# Designing a minibinder for the toxin RelE

The binder covers a patch of the bacterial addiction module toxin RelE where an exposed strand runs beside leucine-rich helices and a short loop.

Target sequence: MTLTTLYSGQEYIISALIINRHCLVQEFLLGLDKQSEVQILSLLKRTGDNGPSINGEKFKHLKGKIYELKTRTGVRVLSFFGEGKSLILTHGFFKPSKKKLQFEIGKAAEWEKTYQEHIKTQKKEKR

Starting binder: NKKKTIYTFLYKNVEIEATVRDDGKVSVKLSFYGGIDKKKKKKLKKLAKKFKESLKKAVKKGKIDKAMAIYMKFAKKMKKILD

A model of the two together, with the target as the first chain:
């Protein structure tokens, strides 16, 4: 598990997970229509420059450590907070049913757990 | 005191990694994991060079905030070469 930087903002670094040499966020972004691409890239930029939105319309807490970025076009990107001022994106999808959302939250939570284990292991190696 | 930002694009068996330092230094690394057609490899090497040049230009103009848009543009071109 590694990270790629999508946007180095004034307040937050926005990164995406790389799992088994796949970046699900990058693959999802590449498949978007133009309006959706513009909206999500603008949201990532604003999030990085100003920090996550506090009003909750475009950045919402879902469960545990998992947060959702959303656009008016129906794009959803799940995330969790990483080390320092960083937001780590796990994967994206279009506006889901309630059952699909719970499934996607579960996936993000498992990846967040794996991230924490990797950070813990890296700290041991430096000691 | 020198910060760096790493942009990594992975698609199929190819990785492109760009490093942008706050002192203006830009590097781009292209890696191949497995077999790839010789003509596609040549096209990807050209693409990586153009990507590095675009990042250097943005850095020189003080437009580092444009790096995400530049990255997405070249990621789409890389995908077209590999598809």
């Amino acid at each position: 598990m590694t990270l790629t930087t999508l946007y180095s903002g004034q307040e937050y670094i926005i990164s995406a997970l790389i799992i088994n040499r796949h970046c699900l966020v990058q693959e999802f972004l590449l498949g978007l229509d133009k309006q959706s691409e513009v909206q999500i890239l603008s949201l990532l930029k604003r999030t990085g420059d100003n920090g996550p939105s506090i009003n909750g319309e475009k950045f919402k807490h879902l469960k545990g450590k998992i947060y959702e970025l959303k656009t008016r076009t129906g794009v959803r990107v799940l995330s969790f907070f990483g080390e320092g001022k960083s937001l780590i994106l796990t994967h994206g999808f279009f506006k889901p049913s309630k059952k699909k959302l719970q499934f996607e939250i579960g996936k993000a939570a498992e990846w967040e757990k794996t991230y924490q284990e990797h950070i813990k292991t890296q700290k041991k190696e430096k000691r | 005191n020198k910060k760096k930002t790493i942009y990594t694009f992975l698609y199929k068996n190819v990785e492109i990694e760009a490093t942008v330092r706050d002192d203006g230094k830009v590097s781009v690394k292209l890696s191949f994991y497995g077999g790839i057609d010789k003509k596609k490899k040549k096209k990807l090497k050209k693409l990586a060079k153009k990507f590095k040049e675009s990042l250097k230009k943005a850095v020189k103009k003080g437009k580092i905030d444009k790096a995400m848009a530049i990255y997405m543009k070249f990621a789409k071109k890389m995908k077209k070469i590999l598809d």

The binder's first strand pairs with the target's strand at T5, while its second helix lies against target L6, L29, L41 and L44. All structures and binding effects here are computed estimates that experiments would have to confirm. Each variant is compared with its parent, the best design so far.

## T8R

Problem: Binder T8 touches target I18 and hydrogen-bonds through its backbone to T4 and Q26. What does arginine do here?

Solution: The modelled interface improves greatly, and T8R is carried forward. Arginine keeps the T4 bond and I18 contact, loses the Q26 bond, and bonds to the target's L3 backbone. Its reach probably helps fasten the strands together.

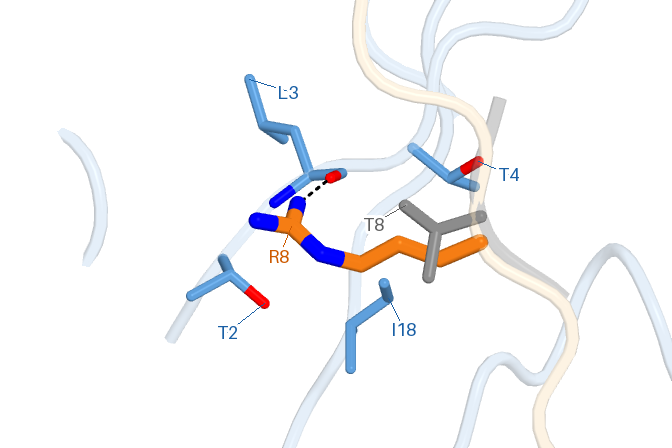
T8R near target L3, T4 and I18, with the old side chain gray, the new one orange and target residues blue. Dashes in these pictures mark polar contacts in a single prediction; only those that persist from model to model count as bonds in the text.

## R8V

Problem: Binder R8 contacts target L3, T4 and I18. How does valine, a common strand residue, compare?

Solution: The modelled interface deteriorates sharply. Backbone bonds to target T4 and Q26 apparently cannot make up for losing L3 and I18.

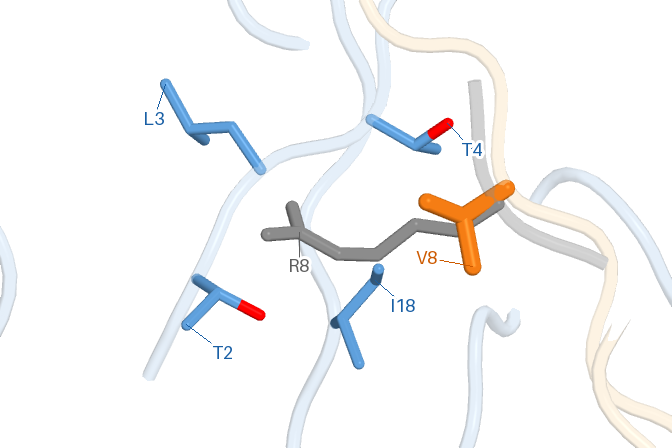
R8V beside target L3, T4 and I18.

## L10P

Problem: Binder L10 rests on target I18 and R21, with a backbone bond to Q26. What follows from proline?

Solution: A large improvement in the modelled interface makes this the parent. Proline gives up the Q26 bond but adds target H22 and C23 to the existing contacts. Its compact ring may suit this loop.

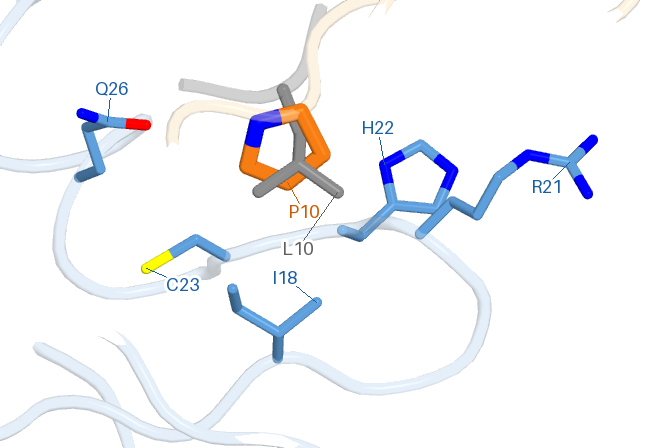
L10P with target I18, R21, H22, C23 and Q26.

## I6M/R8N/K76L

Problem: Binder I6 pairs with target T5, R8 contacts L3, T4 and I18, and K76 touches L30 and forms a salt bridge with E37. What if all three change?

Solution: The modelled interface deteriorates badly. Strand pairing survives, but the bond to target L3 and the salt bridge vanish. No single mutation can be blamed.

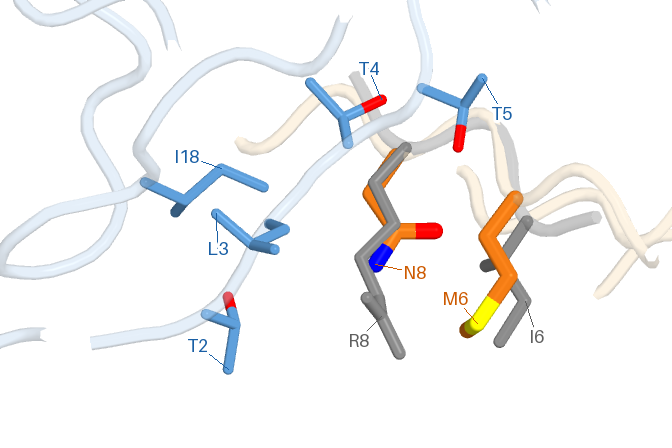
I6M and R8N near target L3, T4, T5 and I18.

## R8H

Problem: Binder R8 bonds to target L3 and T4 and touches I18. What does histidine offer?

Solution: Here the modelled interface deteriorates greatly. Histidine keeps target T4 and I18 but misses L3, suggesting that the long side chain's hydrogen bond matters.

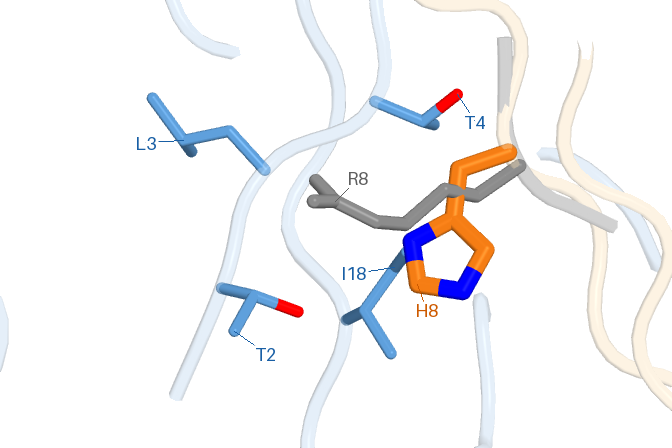
R8H alongside target L3, T4 and I18.

## A75I

Problem: Binder A75 sits against target L30. How does the bulkier isoleucine fare?

Solution: The modelled interface deteriorates. Isoleucine still meets target L30, but binder P10 loses target C23 and binder Y71 loses target L6. Branching close to the backbone may fit this helix poorly.

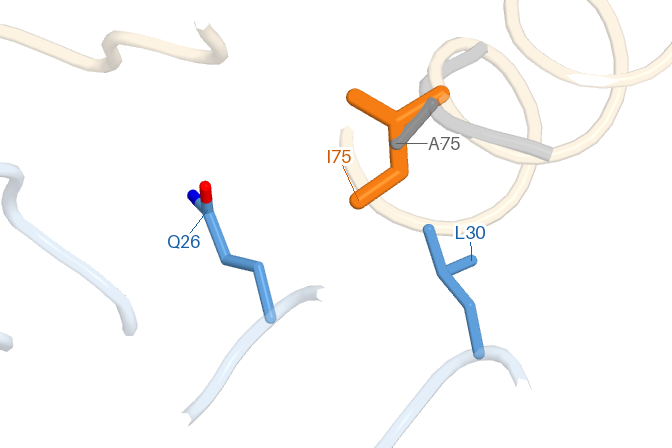
A75I next to target Q26 and L30.

## M72F

Problem: Binder M72 lies on target L29 and L41. What changes with an aromatic ring?

Solution: The modelled interface holds steady, and the parent stays. Phenylalanine adds target L6 and L30, while binder F9 loses target Q26 and L30, so the changes may cancel.

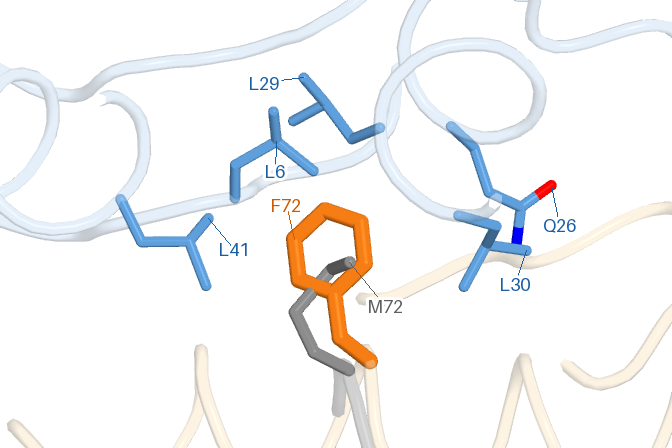
M72F among target L6, L29, L30 and L41.

## R8G/P10A/A75K

Problem: Binder R8 holds the target's strand, P10 meets I18 and the R21 loop, and A75 touches L30. What do glycine, alanine and lysine do together?

Solution: The modelled interface deteriorates severely, with no reliable placement of the binder. Trimming two side chains and putting a charge beside a leucine could each contribute.

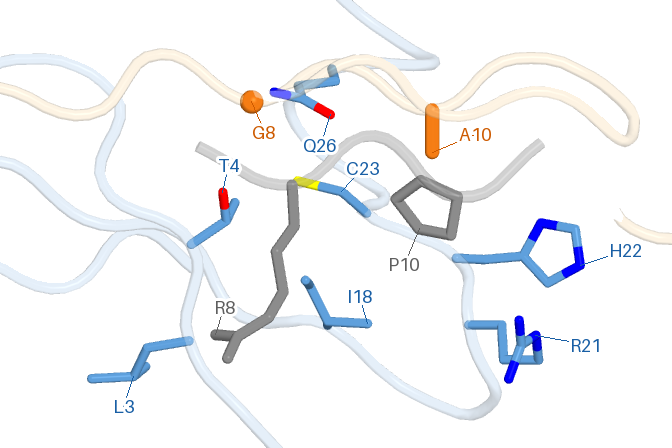
R8G and P10A with target L3, T4, I18, R21 and H22.

## Y71F

Problem: Binder Y71 leans on target L6 and Q26. Does its hydroxyl matter?

Solution: Little changes in the modelled interface, so the parent remains. Phenylalanine only grazes target T4 and Q26, which suggests the hydroxyl is dispensable.

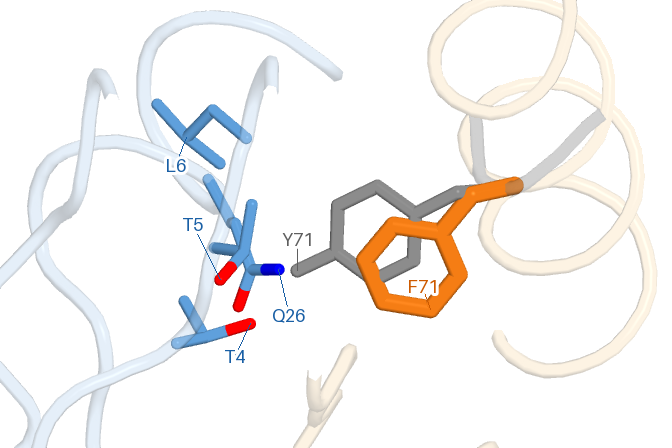
Y71F near target T4, L6 and Q26.

## K76Y

Problem: Binder K76 touches target L30 and pairs with E37's negative charge. What is the effect of tyrosine?

Solution: The modelled interface is essentially unchanged, and the mutation is not kept. Tyrosine retains target L30 without the salt bridge, implying that the charge pair adds little.

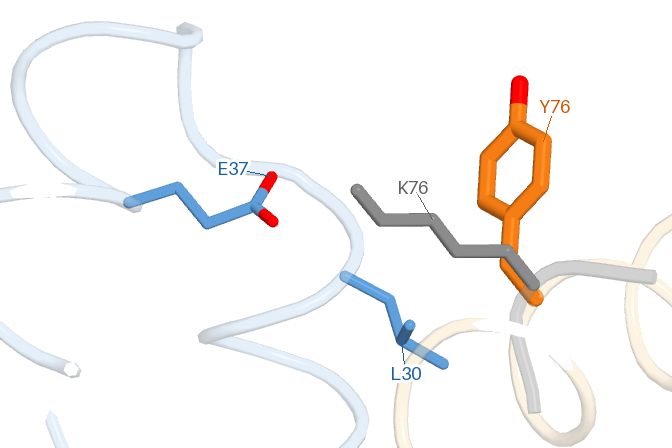
K76Y beside target L30 and E37.

## R8T/D65E/Y71S

Problem: Binder R8 contacts target L3, T4 and I18, D65 brushes Y7 and K45, and Y71 meets L6 and Q26. How does this combination fare?

Solution: The binder shifts and the modelled interface deteriorates markedly. Binder E65 bonds to target S42, but S71 has no stable contact and I6 loses its pairing with target T5. Losing arginine plausibly contributes, though it is not isolated here.

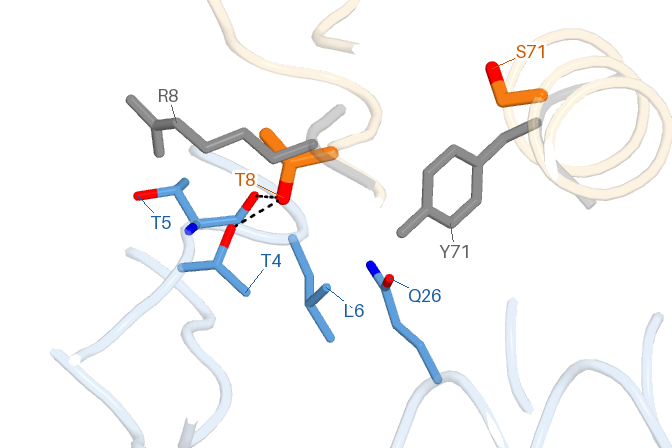
R8T and Y71S near target T4, T5, L6 and Q26, with the old binder overlaid on the new pose.

## Y71V

Problem: Binder Y71 contacts target L6 and Q26. What happens without a ring?

Solution: The modelled interface stays about level, leaving the parent in place. Valine scarcely reaches target Q26, so the ring seems to carry little of the interface.

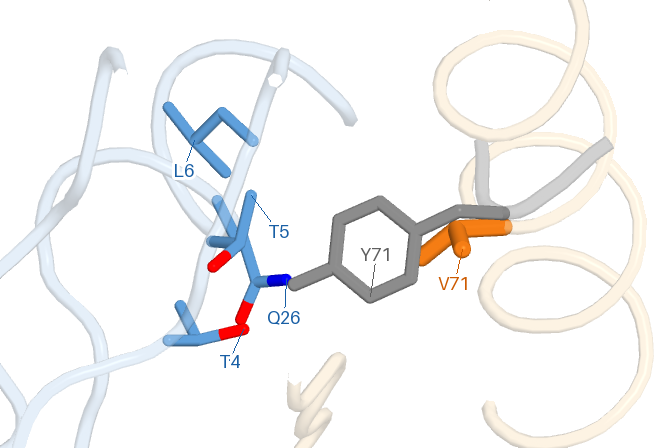
Y71V with target L6 and Q26.

## F9Y

Problem: Binder F9 rests against target Q26 and L30. What does adding a hydroxyl do?

Solution: No real change in the modelled interface results, and F9 stays. Tyrosine keeps both contacts and bonds to target E27, perhaps merely replacing a bond to water.

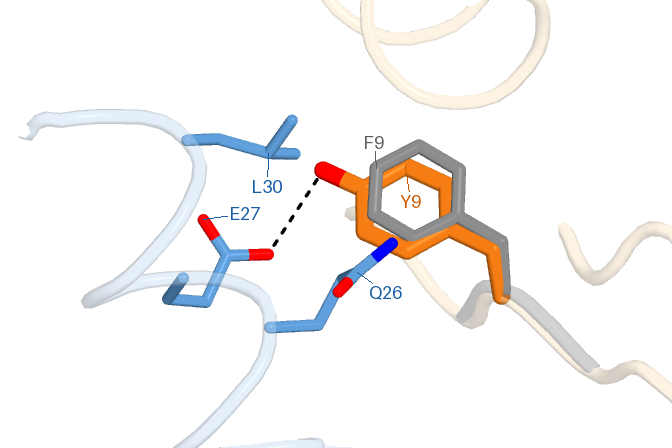
F9Y near target Q26, E27 and L30.

## R8K/F9S/M68R

Problem: Binder R8 bonds to the target's strand, F9 covers Q26 and L30, and M68 nestles among L6, Y7, L41 and L44. What follows from these replacements?

Solution: The modelled interface deteriorates drastically, and no dependable pose emerges. Burying arginine among leucines is probably costly, but the other mutations may share responsibility.

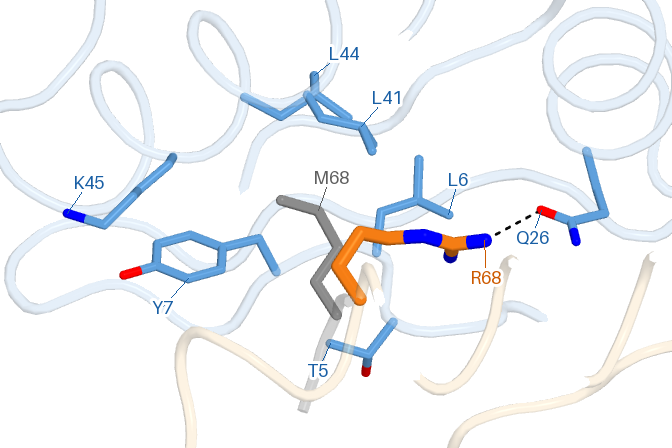
M68R among target L6, Y7, L41 and L44.

## Y33D

Problem: Binder Y33, in a loop, lies against target R21. How does an opposite charge compare?

Solution: The modelled interface deteriorates. Aspartate forms a salt bridge with target R21, but binder P10 loses target H22. A broad ring may support this loop better than a small charged group.

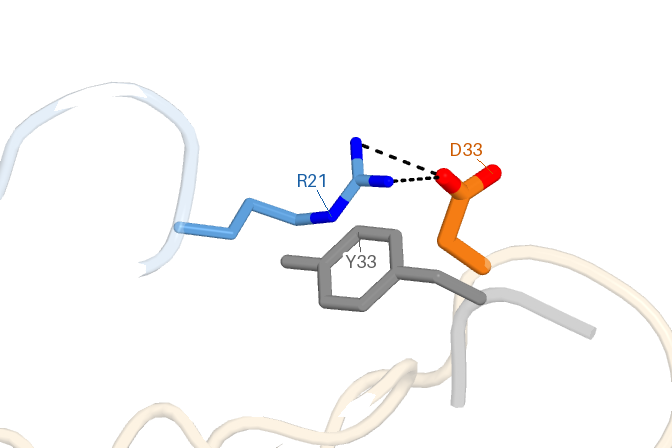
Y33D facing target R21.

## D65N/M72F/A75L

Problem: Binder D65 grazes target Y7 and K45, M72 touches L29 and L41, and A75 meets L30. What comes of changing these helix positions together?

Solution: The modelled interface improves, and all three mutations are carried forward. Binder N65 settles on target Y7, F72 adds target L6, and L75 covers target L30. Fuller packing is a plausible cause, with leucine suiting a helix better than isoleucine. M72F alone makes no difference, and the credit cannot be divided.

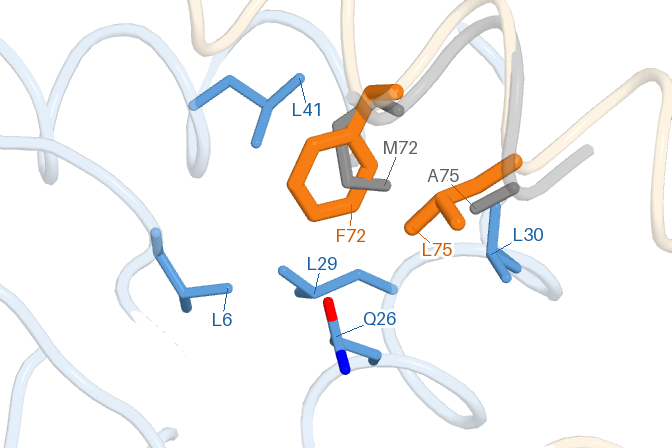
M72F and A75L against target L6, L29, L30 and L41.

## I16L/S31T/V59I

Problem: Binder I16, S31 and V59 make no lasting contact with the target. Do conservative mutations here matter?

Solution: The modelled interface is much the same, and the parent is retained. The new residues also stay clear of the target, which likely explains the result.

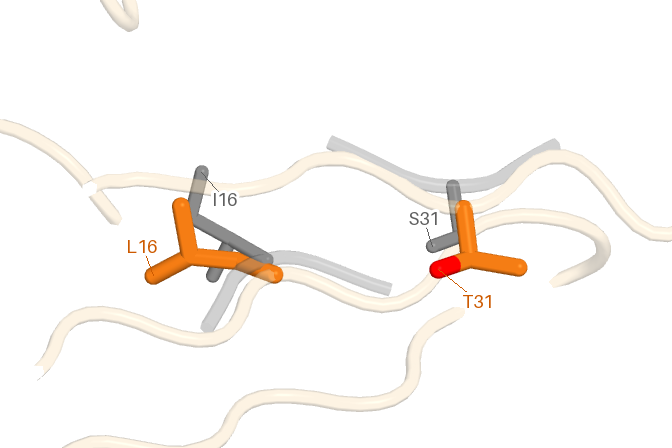
I16L and S31T, with no target residue near enough to draw.

## What the target wants

The best design carries T8R/L10P/D65N/M72F/A75L, and its modelled interface is confidently predicted and greatly improved over the start.

Final binder: NKKKTIYRFPYKNVEIEATVRDDGKVSVKLSFYGGIDKKKKKKLKKLAKKFKESLKKAVKKGKINKAMAIYFKFLKKMKKILD

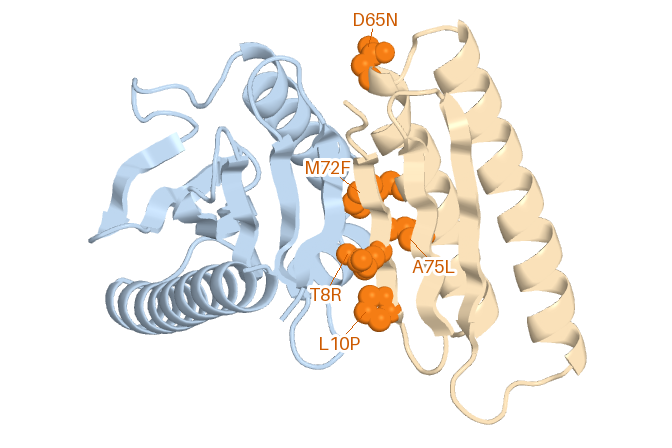
The final complex, with the target pale blue, the binder pale orange and mutated side chains as orange spheres.

The predictions favor a binder strand paired with target T5, with arginine at binder position 8 reaching the target's L3 backbone. Proline suits position 10, beside target I18 and R21. Aromatic rings fit at position 9, over target L30, and at position 33, against target R21.

On the binder's helix, the favored design sets hydrophobic M68, F72 and L75 against target L6, L29, L30, L41 and L44, with N65 on target Y7. Binder positions 71 and 76 tolerate some substitution, and an extra hydrogen bond or salt bridge is no guarantee of a predicted gain.

The predictions argue against replacing binder R8, and against isoleucine at 75 or aspartate at 33. Positive charges at 68 or 75, facing the target's leucines, also look risky, although they appear only alongside other mutations.